Designing a small helical binder for a decarboxylase

A tyrosine stands on one of the helices of 2-oxo-4-hydroxy-4-carboxy-5-ureidoimidazoline decarboxylase, beside an alanine-rich surface edged with charged residues. This enzyme, from the Terrabacteria group, is the target of a 63-residue binder with two helices joined by a loop. The structures and binding effects described here all come from computation and have not been measured.

Target sequence: MRLEALNLSSREAFVKSLGWVFEGSPWVAEETWPTRPWNNVDTLHAAMCAMVERAPIARKLALIRAHPDLGSRAKMAQASLSEQKGAGLDQLSPEEYERLQHRNREYAQKFGFPFILAVKGKTKEEVFAALEERLGRSKEEELETALAQIYAIAGFRLREAIEEGAA

Starting binder: QKSKSEILFEKILQVYAFFEAALALIKNGKNFDHDGISREEFKKAAMKALKRMMKTLLFEIKQ

Structure prediction before any mutation:
């Protein structure tokens, strides 16, 4: 889709187009729409992340908790499926799968939310290493990290979905 | 496949692009509508998002 068209879209059309960028959280797109027009995709990305930052903690936690576990066999959004497939998380051995599920449970028990990682450009070995290291961090550190990973995921999704006027 | 240094460099460029974009919105953005975000509120939120991304990038560098 073209950024120029998004700048001219109604709120309803905008949310339909980009409400998925933040997992289960179309309110981010709804709140971002009034900040139009955007000069480029990075500007739109920054505006969306700012809407998350100003939201109450309960909304931030709901956004974080809307994400599927990495390597999950449960139903998930198509963008999440594509991203995890790119990291090989759909091709885990039975041992790797069980290890990842065990670590996901440990993470969720310790922090009260799922492990969030922008997996684009990562191998499954790097995903396991990141999870092991982050299990050792504080709750405060991991809340900050989860949001930063969500912002990174949103940036990749926006750049993939939106064409700028350079064409 | 991308090397680790190429991936890190791309992440640094993303954080820099975010910073430039946030500044551009603050500098050239219009006053926000009746849905209630002021320019000052937006500045604070955008800088806080940037700070989170920078902290996370620094953790990844030190690993």
């Amino acid at each position: 889709m073209r950024l120029e068209a998004l700048n001219l879209s109604s709120r309803e059309a905008f949310v339909k187009s980009l409400g998925w960028v933040f997992e289960g959280s179309p309110w981010v797109a709804e709140e971002t729409w009034p900040t139009r027009p955007w000069n480029n995709v990075d500007t739109l990305h920054a505006a969306m992340c700012a809407m998350v930052e100003r939201a109450p903690i309960a909304r931030k936690l709901a956004l974080i908790r809307a994400h599927p576990d990495l390597g999950s066999r449960a139903k998930m959004a198509q963008a999440s499926l594509s991203e995890q497939k790119g990291a090989g998380l759909d091709q885990l051995s039975p041992e790797e799968y069980e290890r990842l599920q065990h670590r996901n449970r440990e993470y969720a028990q310790k922090f009260g939310f799922p492990f969030i990682l922008a997996v684009k450009g990562k191998t499954k070995e790097e995903v396991f290493a990141a999870l092991e290291e982050r299990l050792g961090r504080s709750k405060e550190e991991e809340l900050e990290t989860a949001l930063a990973q969500i912002y990174a995921i949103a940036g990749f999704r926006l750049r993939e979905a939106i064409e700028e006027g350079a064409a | 496949q991308k090397s680790k240094s190429e991936i890190l460099f791309e992440k640094i460029l993303q954080v820099y692009a975010f910073f430039e974009a946030a500044l551009a919105l603050i500098k050239n953005g219009k006053n926000f509508d009746h849905d209630g975000i002021s320019r000052e509120e937006f500045k604070k939120a955008a800088m806080k998002a940037l700070k989170r991304m920078m902290k996370t990038l620094l953790f990844e560098i030190k690993q």

The tyrosine is target Y151. Replacements always belong to the binder, and each variant is compared with the parent sequence, meaning the best design so far.

What does A21G do in the first helix? Result: predicted binding is greatly reduced. Binder A21 rests against target D42 and T43, while the variant cannot be placed reliably. Glycine removes a methyl group and tends to loosen helices, and either effect could matter.

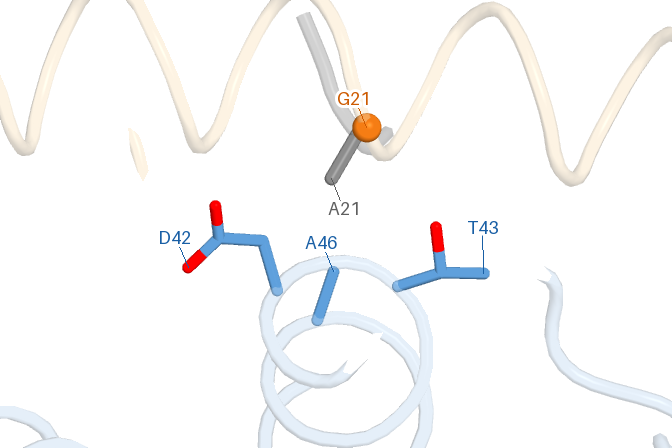
A21G overlaid on the parent pose near target D42, T43 and A46, with the old side chain gray, the new one orange and the target blue. Only one of the repeated predictions is pictured each time, with dashes for its possible hydrogen bonds; only those that persist from model to model count as bonds in the text.

How does A49L/K55R fare in the second helix? Result: predicted binding is improved, and this becomes the parent sequence. Leucine keeps the alanine's contacts with target E53 and Y151 and also reaches C49, plausibly filling spare hydrophobic space. Arginine retains the salt bridge to target E144 and lies against it too. Either replacement could be responsible.

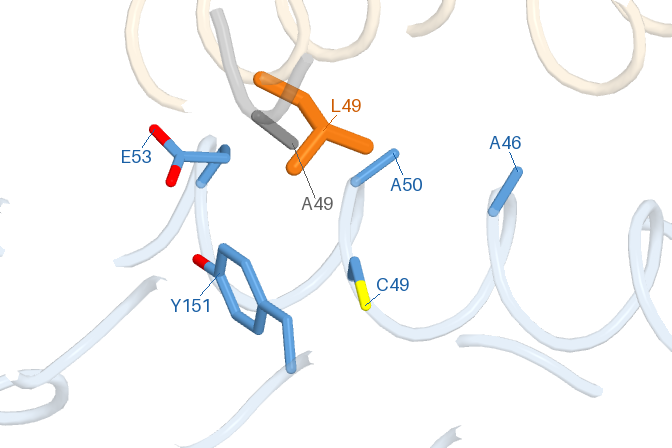
A49L among target A46, C49, A50, E53 and Y151.

What about F18D/R52A, one in each helix? Result: the variant is expected to be a much weaker binder, with no dependable pose. Binder F18 covers target H45, A46 and C49, a patch where aspartate's charge would probably be costly to bury. Alanine also cannot form binder R52's salt bridges to target E53 and E144.

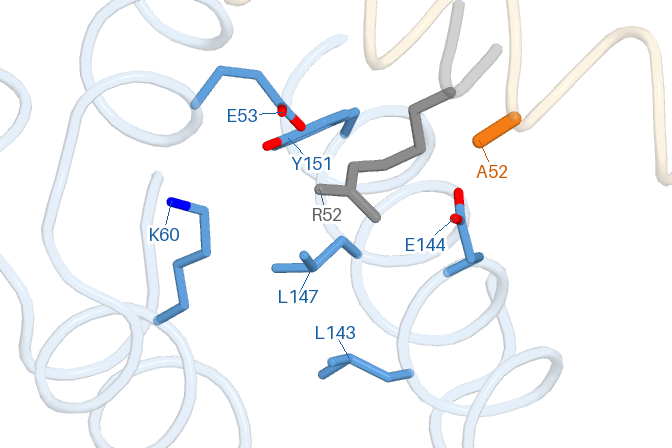
R52A overlaid on the parent pose near target E53, K60, E144 and L147.

Next, what follows from A21N/F42S, again spanning both helices? Result: predicted binding falls sharply, and the model finds no convincing placement. Binder F42 lies across target T35, A47, A50 and M51, a largely nonpolar surface that serine would leave uncovered. Asparagine may also fit poorly beside target D42 and T43.

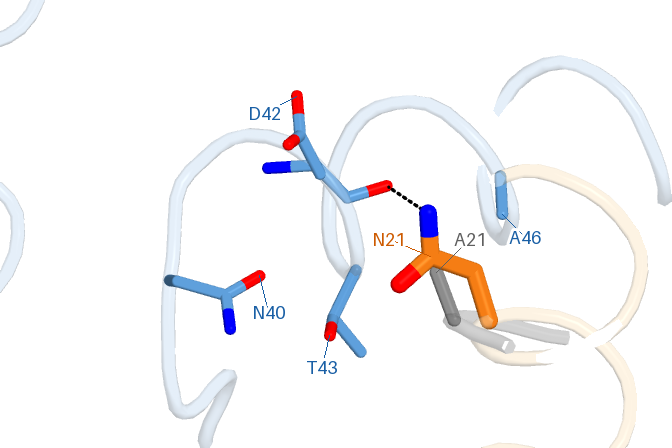
A21N near target N40, D42, T43 and A46.

How does the binder respond to I37W/R55H, in the loop and second helix? Result: the pair is predicted to diminish binding greatly, leaving the pose uncertain. Tryptophan may be too bulky where isoleucine meets target M51 and R54. Histidine, short and mostly neutral, is a poor substitute for arginine opposite target E144.

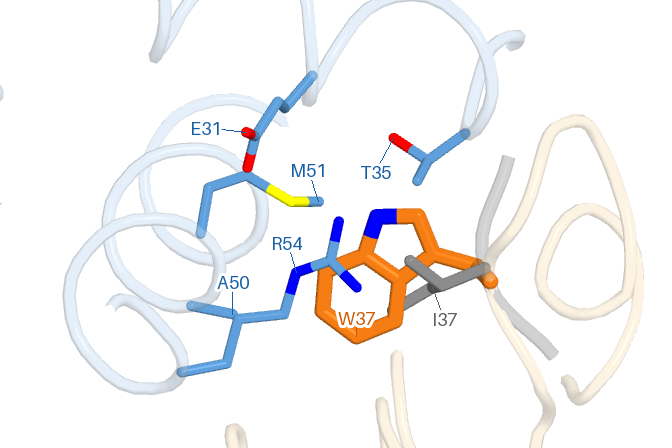
I37W near target T35, A50, M51 and R54.

What happens with D35S/E41D, in the loop and early second helix? Result: predicted binding is reduced. Serine gives up a salt bridge to target R11 seen in this parent's model and only grazes P34. The shorter acid at binder position 41 loses its bridge to target R54, presumably for lack of reach.

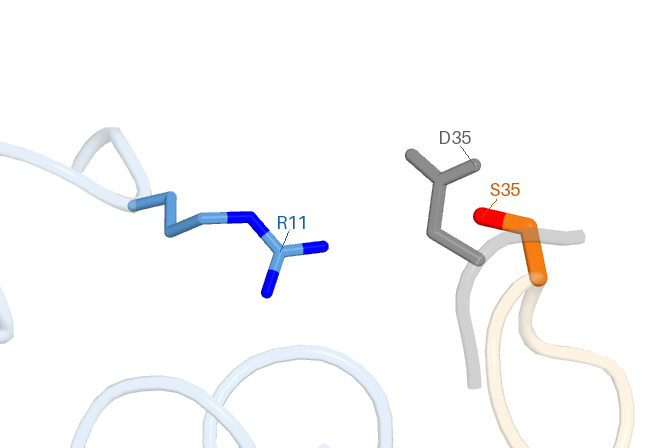
D35S shown with target R11.

Where does A21G/D33E, in the first helix and loop, lead? Result: a weaker binder is expected. Glycine only brushes target D42, T43 and A46. Glutamate preserves the charge of binder D33 but loses its contact with target P34 and its salt bridge to R36, so length may matter here.

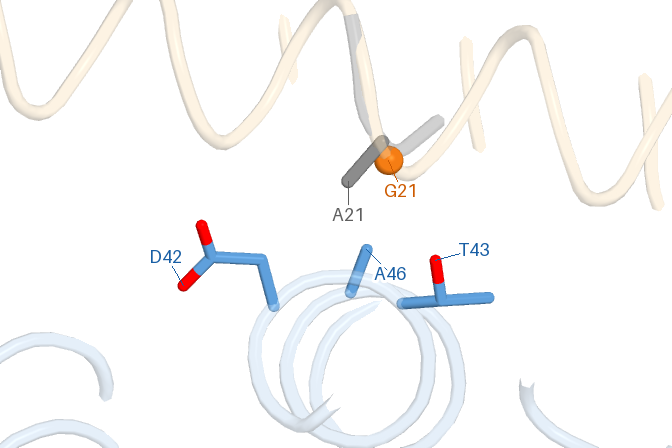
A21G beside target D42, T43 and A46.

What is the effect of V15Y/F18I, a turn apart in the first helix? Result: it is predicted to boost binding, and both replacements are carried forward. Valine makes no lasting contact, whereas tyrosine reaches target A148 and hydrogen-bonds to Q149. Isoleucine keeps target H45 and trades A46 and C49 for Y151. The new hydrogen bond is an appealing explanation, but neither replacement is tested alone.

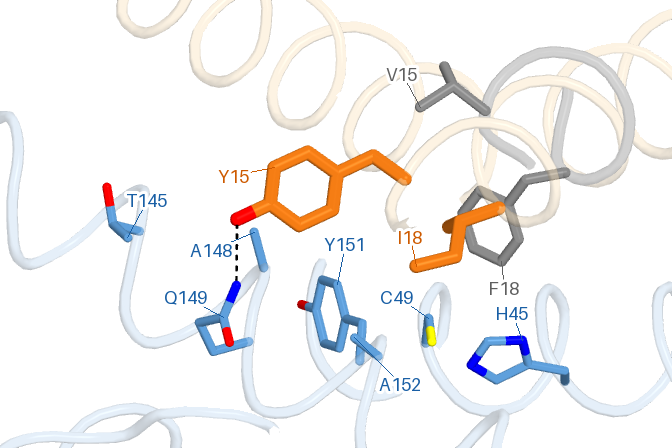
V15Y and F18I among target H45, A148, Q149 and Y151.

What comes of K2R/A21G, at the amino terminus and in the first helix? Result: predicted binding is essentially unchanged, so the parent sequence stays. Arginine preserves lysine's salt bridge to target E126, while glycine weakens the contact with D42. Glycine's earlier cost may depend on the surrounding sequence or be offset here; the contacts do not settle which.

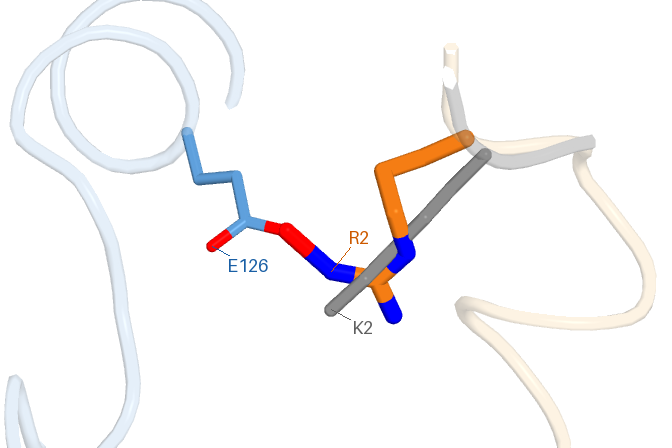
K2R beside target E126.

How about A21M/F59A, one in each helix? Result: predicted binding is strongly reduced. Methionine touches target A46 and A47 instead of D42, and binder Y15 and I18 lose contacts with target A148 and H45, suggesting a displaced helix. Alanine also gives up the phenylalanine's contacts with target R137 and E141, so the blame cannot be divided.

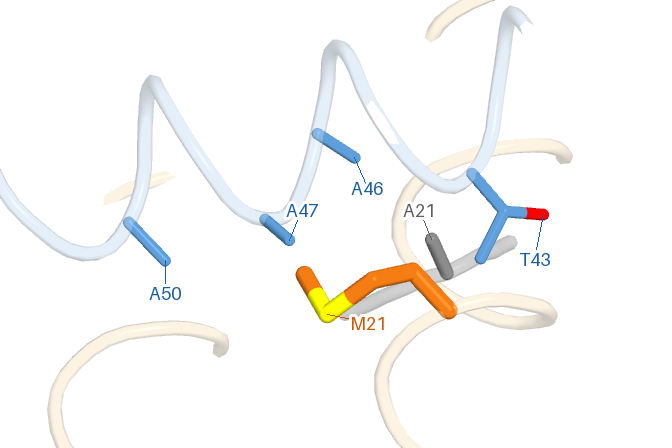
A21M near target T43, A46, A47 and A50, with the old binder overlaid on the new pose.

What does H34Y do in the loop? Result: predicted binding stays about level, and the replacement is not kept. Histidine has no persistent target contact and tyrosine merely skims target P34, so the larger ring seems to find little to cover.

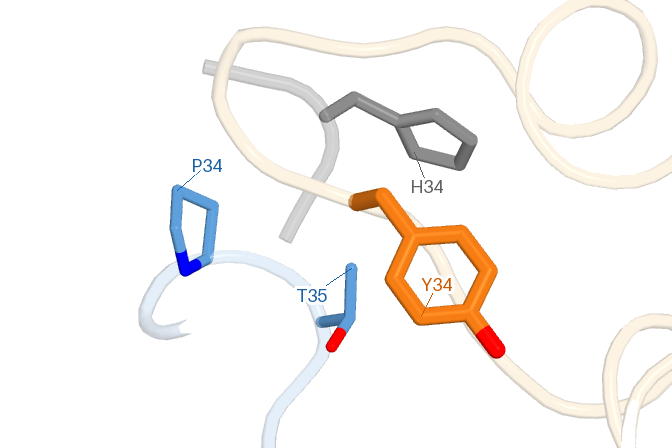
H34Y near target P34 and T35.

And D33L/E41W, in the loop and second helix? Result: a far weaker binder is expected, with no trustworthy pose. Binder D33 has no stable contact in this parent, but tryptophan removes the acid paired with target R54. Losing two negative charges near target arginines may contribute, as may the added bulk.

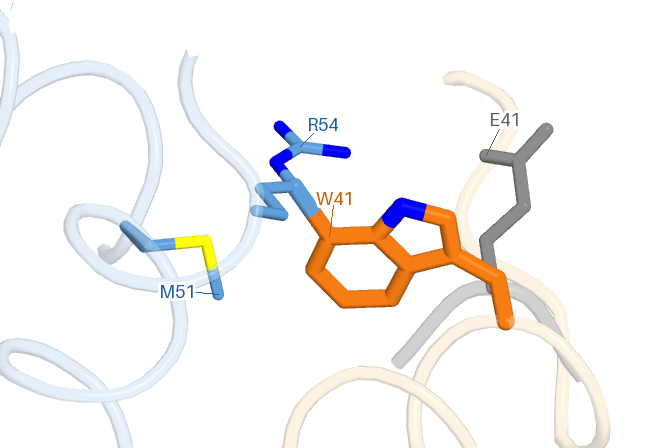
E41W near target M51 and R54.

How does A22E/R52I, across the two helices, compare? Result: predicted binding drops steeply, and no clear pose emerges. Glutamate puts charge where alanine just reaches target A46. Isoleucine might keep some nonpolar contact with target L147, but cannot pair with E53 or E144. Both variants lacking binder R52 fare badly, though each carries another replacement.

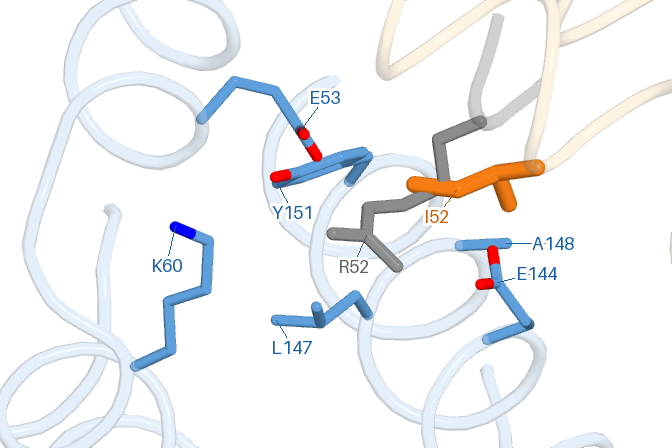
R52I overlaid on the parent pose near target E53, K60, E144 and L147.

What of Q14E/A45F, also across both helices? Result: it is predicted to diminish binding severely, and the binder has no reliable placement. Binder Q14 hydrogen-bonds to target Q149 and touches A152, and glutamate loses its side-chain hydrogen-bond donor. Binder A45 sits close against target A50 and R54, where a phenyl ring probably lacks room.

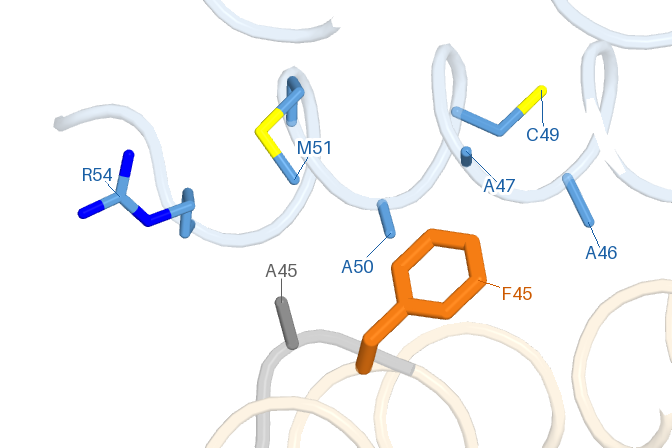
A45F overlaid on the parent pose near target A46, A50, M51 and R54.

What happens with K2R/A17T/A46L, spread over the amino terminus and both helices? Result: predicted binding is improved, and all three enter the parent sequence. Arginine maintains the bridge to target E126. Threonine settles against target D42, where the alanine only brushed R159, and leucine turns a glancing contact with target A50 into a firm one. These modest enlargements may fill gaps, though their separate effects are unknown.

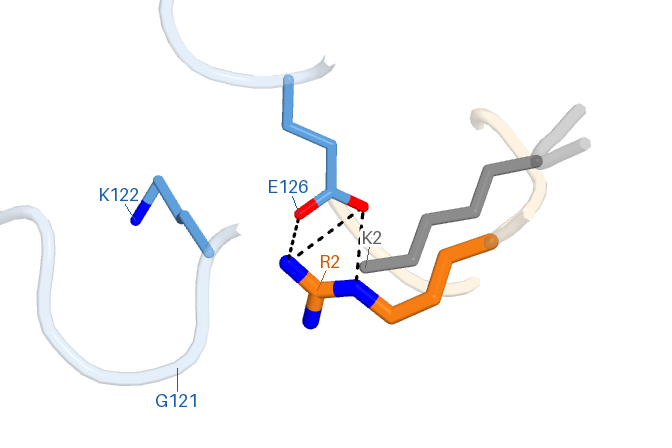
K2R with target G121, K122 and E126.

How does I7L fare, early in the first helix? Result: it is expected to be a stronger binder and becomes the parent sequence. Isoleucine scarcely reaches target E126, while leucine lies against it, and binder I18 regains contact with target Y151. This lone replacement earns the credit, perhaps through its different branching or leucine's greater preference for helices.

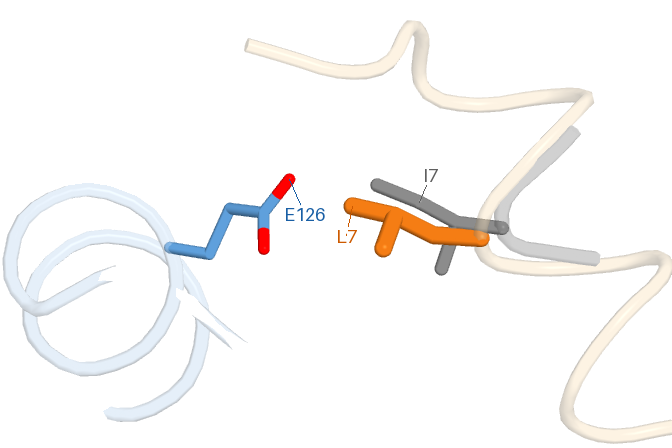
I7L beside target E126.

What follows from I26L/D35S, in the first helix and loop? Result: predicted binding is about unchanged, and neither is kept. Position 26 has no regular target contact with either side chain, and serine loosens the aspartate's contact with target W33. This hints that E41D caused the loss in D35S/E41D, although the parent differs.

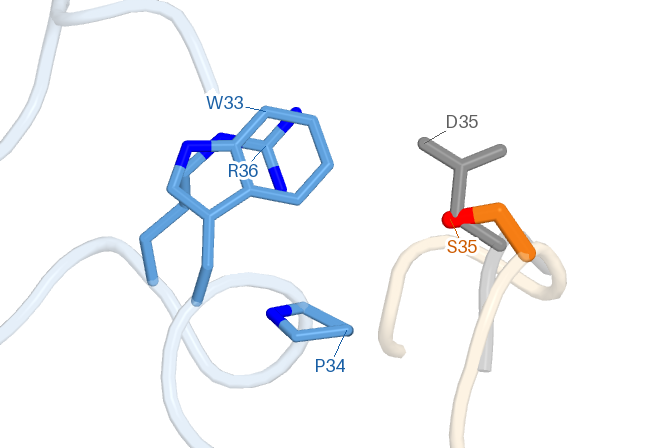
D35S near target W33, P34 and R36.

What about K4R/H34Y, again in the first helix and loop? Result: no real change in binding is predicted, and the parent sequence stands. Neither position engages the target consistently before or after, which probably explains the indifference.

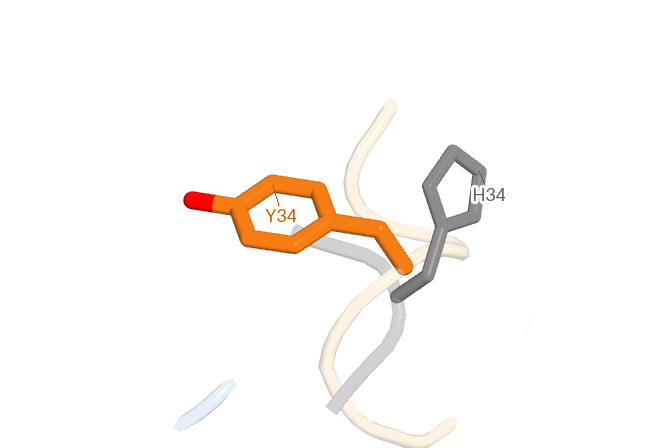
H34Y, with no target residue close enough to draw.

What does L8K do in the first helix? Result: predicted binding is much the same, so it is not adopted. Neither leucine nor lysine holds a target contact here, and the new charge can presumably remain in water.

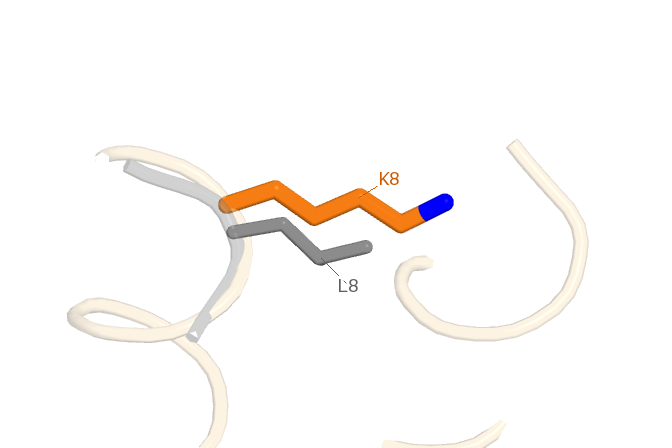
L8K, with no target residue near enough to show.

The best design overall carries K2R/I7L/V15Y/A17T/F18I/A46L/A49L/K55R. It is expected to be a much stronger binder than the starting design, and its interface is modelled with confidence.

Final binder: QRSKSELLFEKILQYYTIFEAALALIKNGKNFDHDGISREEFKKALMKLLKRMMRTLLFEIKQ

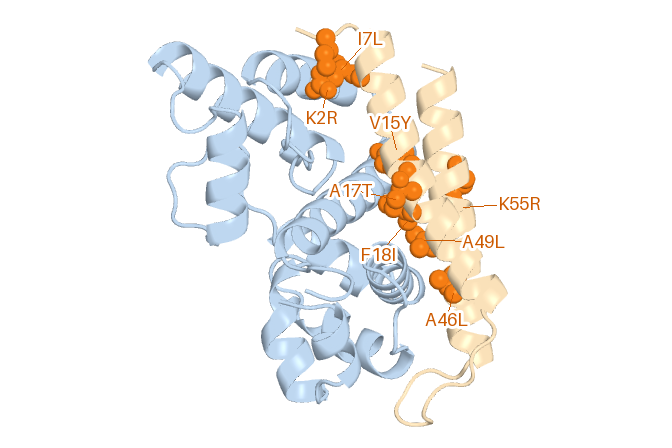
The final complex, with the target pale blue, the binder pale orange and side chains that differ from the start as orange spheres.

The predictions favor a hydrophobic center. Binder I18, L49 and M53 gather around target Y151, while binder L25, I37, F42 and L46 cover the surface formed by target A46, A47, A50 and M51. Binder Y15 adds a ring against target A148 and a hydrogen bond to Q149, and binder L7 suits the edge at target E126. Alanine remains the safest choice at binder positions 21 and 45, which lie close to the target.

Around that center, the models favor complementary charges: binder R52 facing target E53 and E144, binder R55 facing target E144, and a basic residue at binder position 2 facing target E126. Glutamate is worth keeping at binder position 41, although its bridge to target R54 is absent from the final model. Binder positions 4, 8, 26 and 34 appear tolerant of the replacements tried.

The patterns to avoid, inferred mostly from paired replacements, are polar or charged side chains at binder positions 18, 22 and 42, large rings at 37, 41 and 45, and loss of the positive charges at 52 and 55.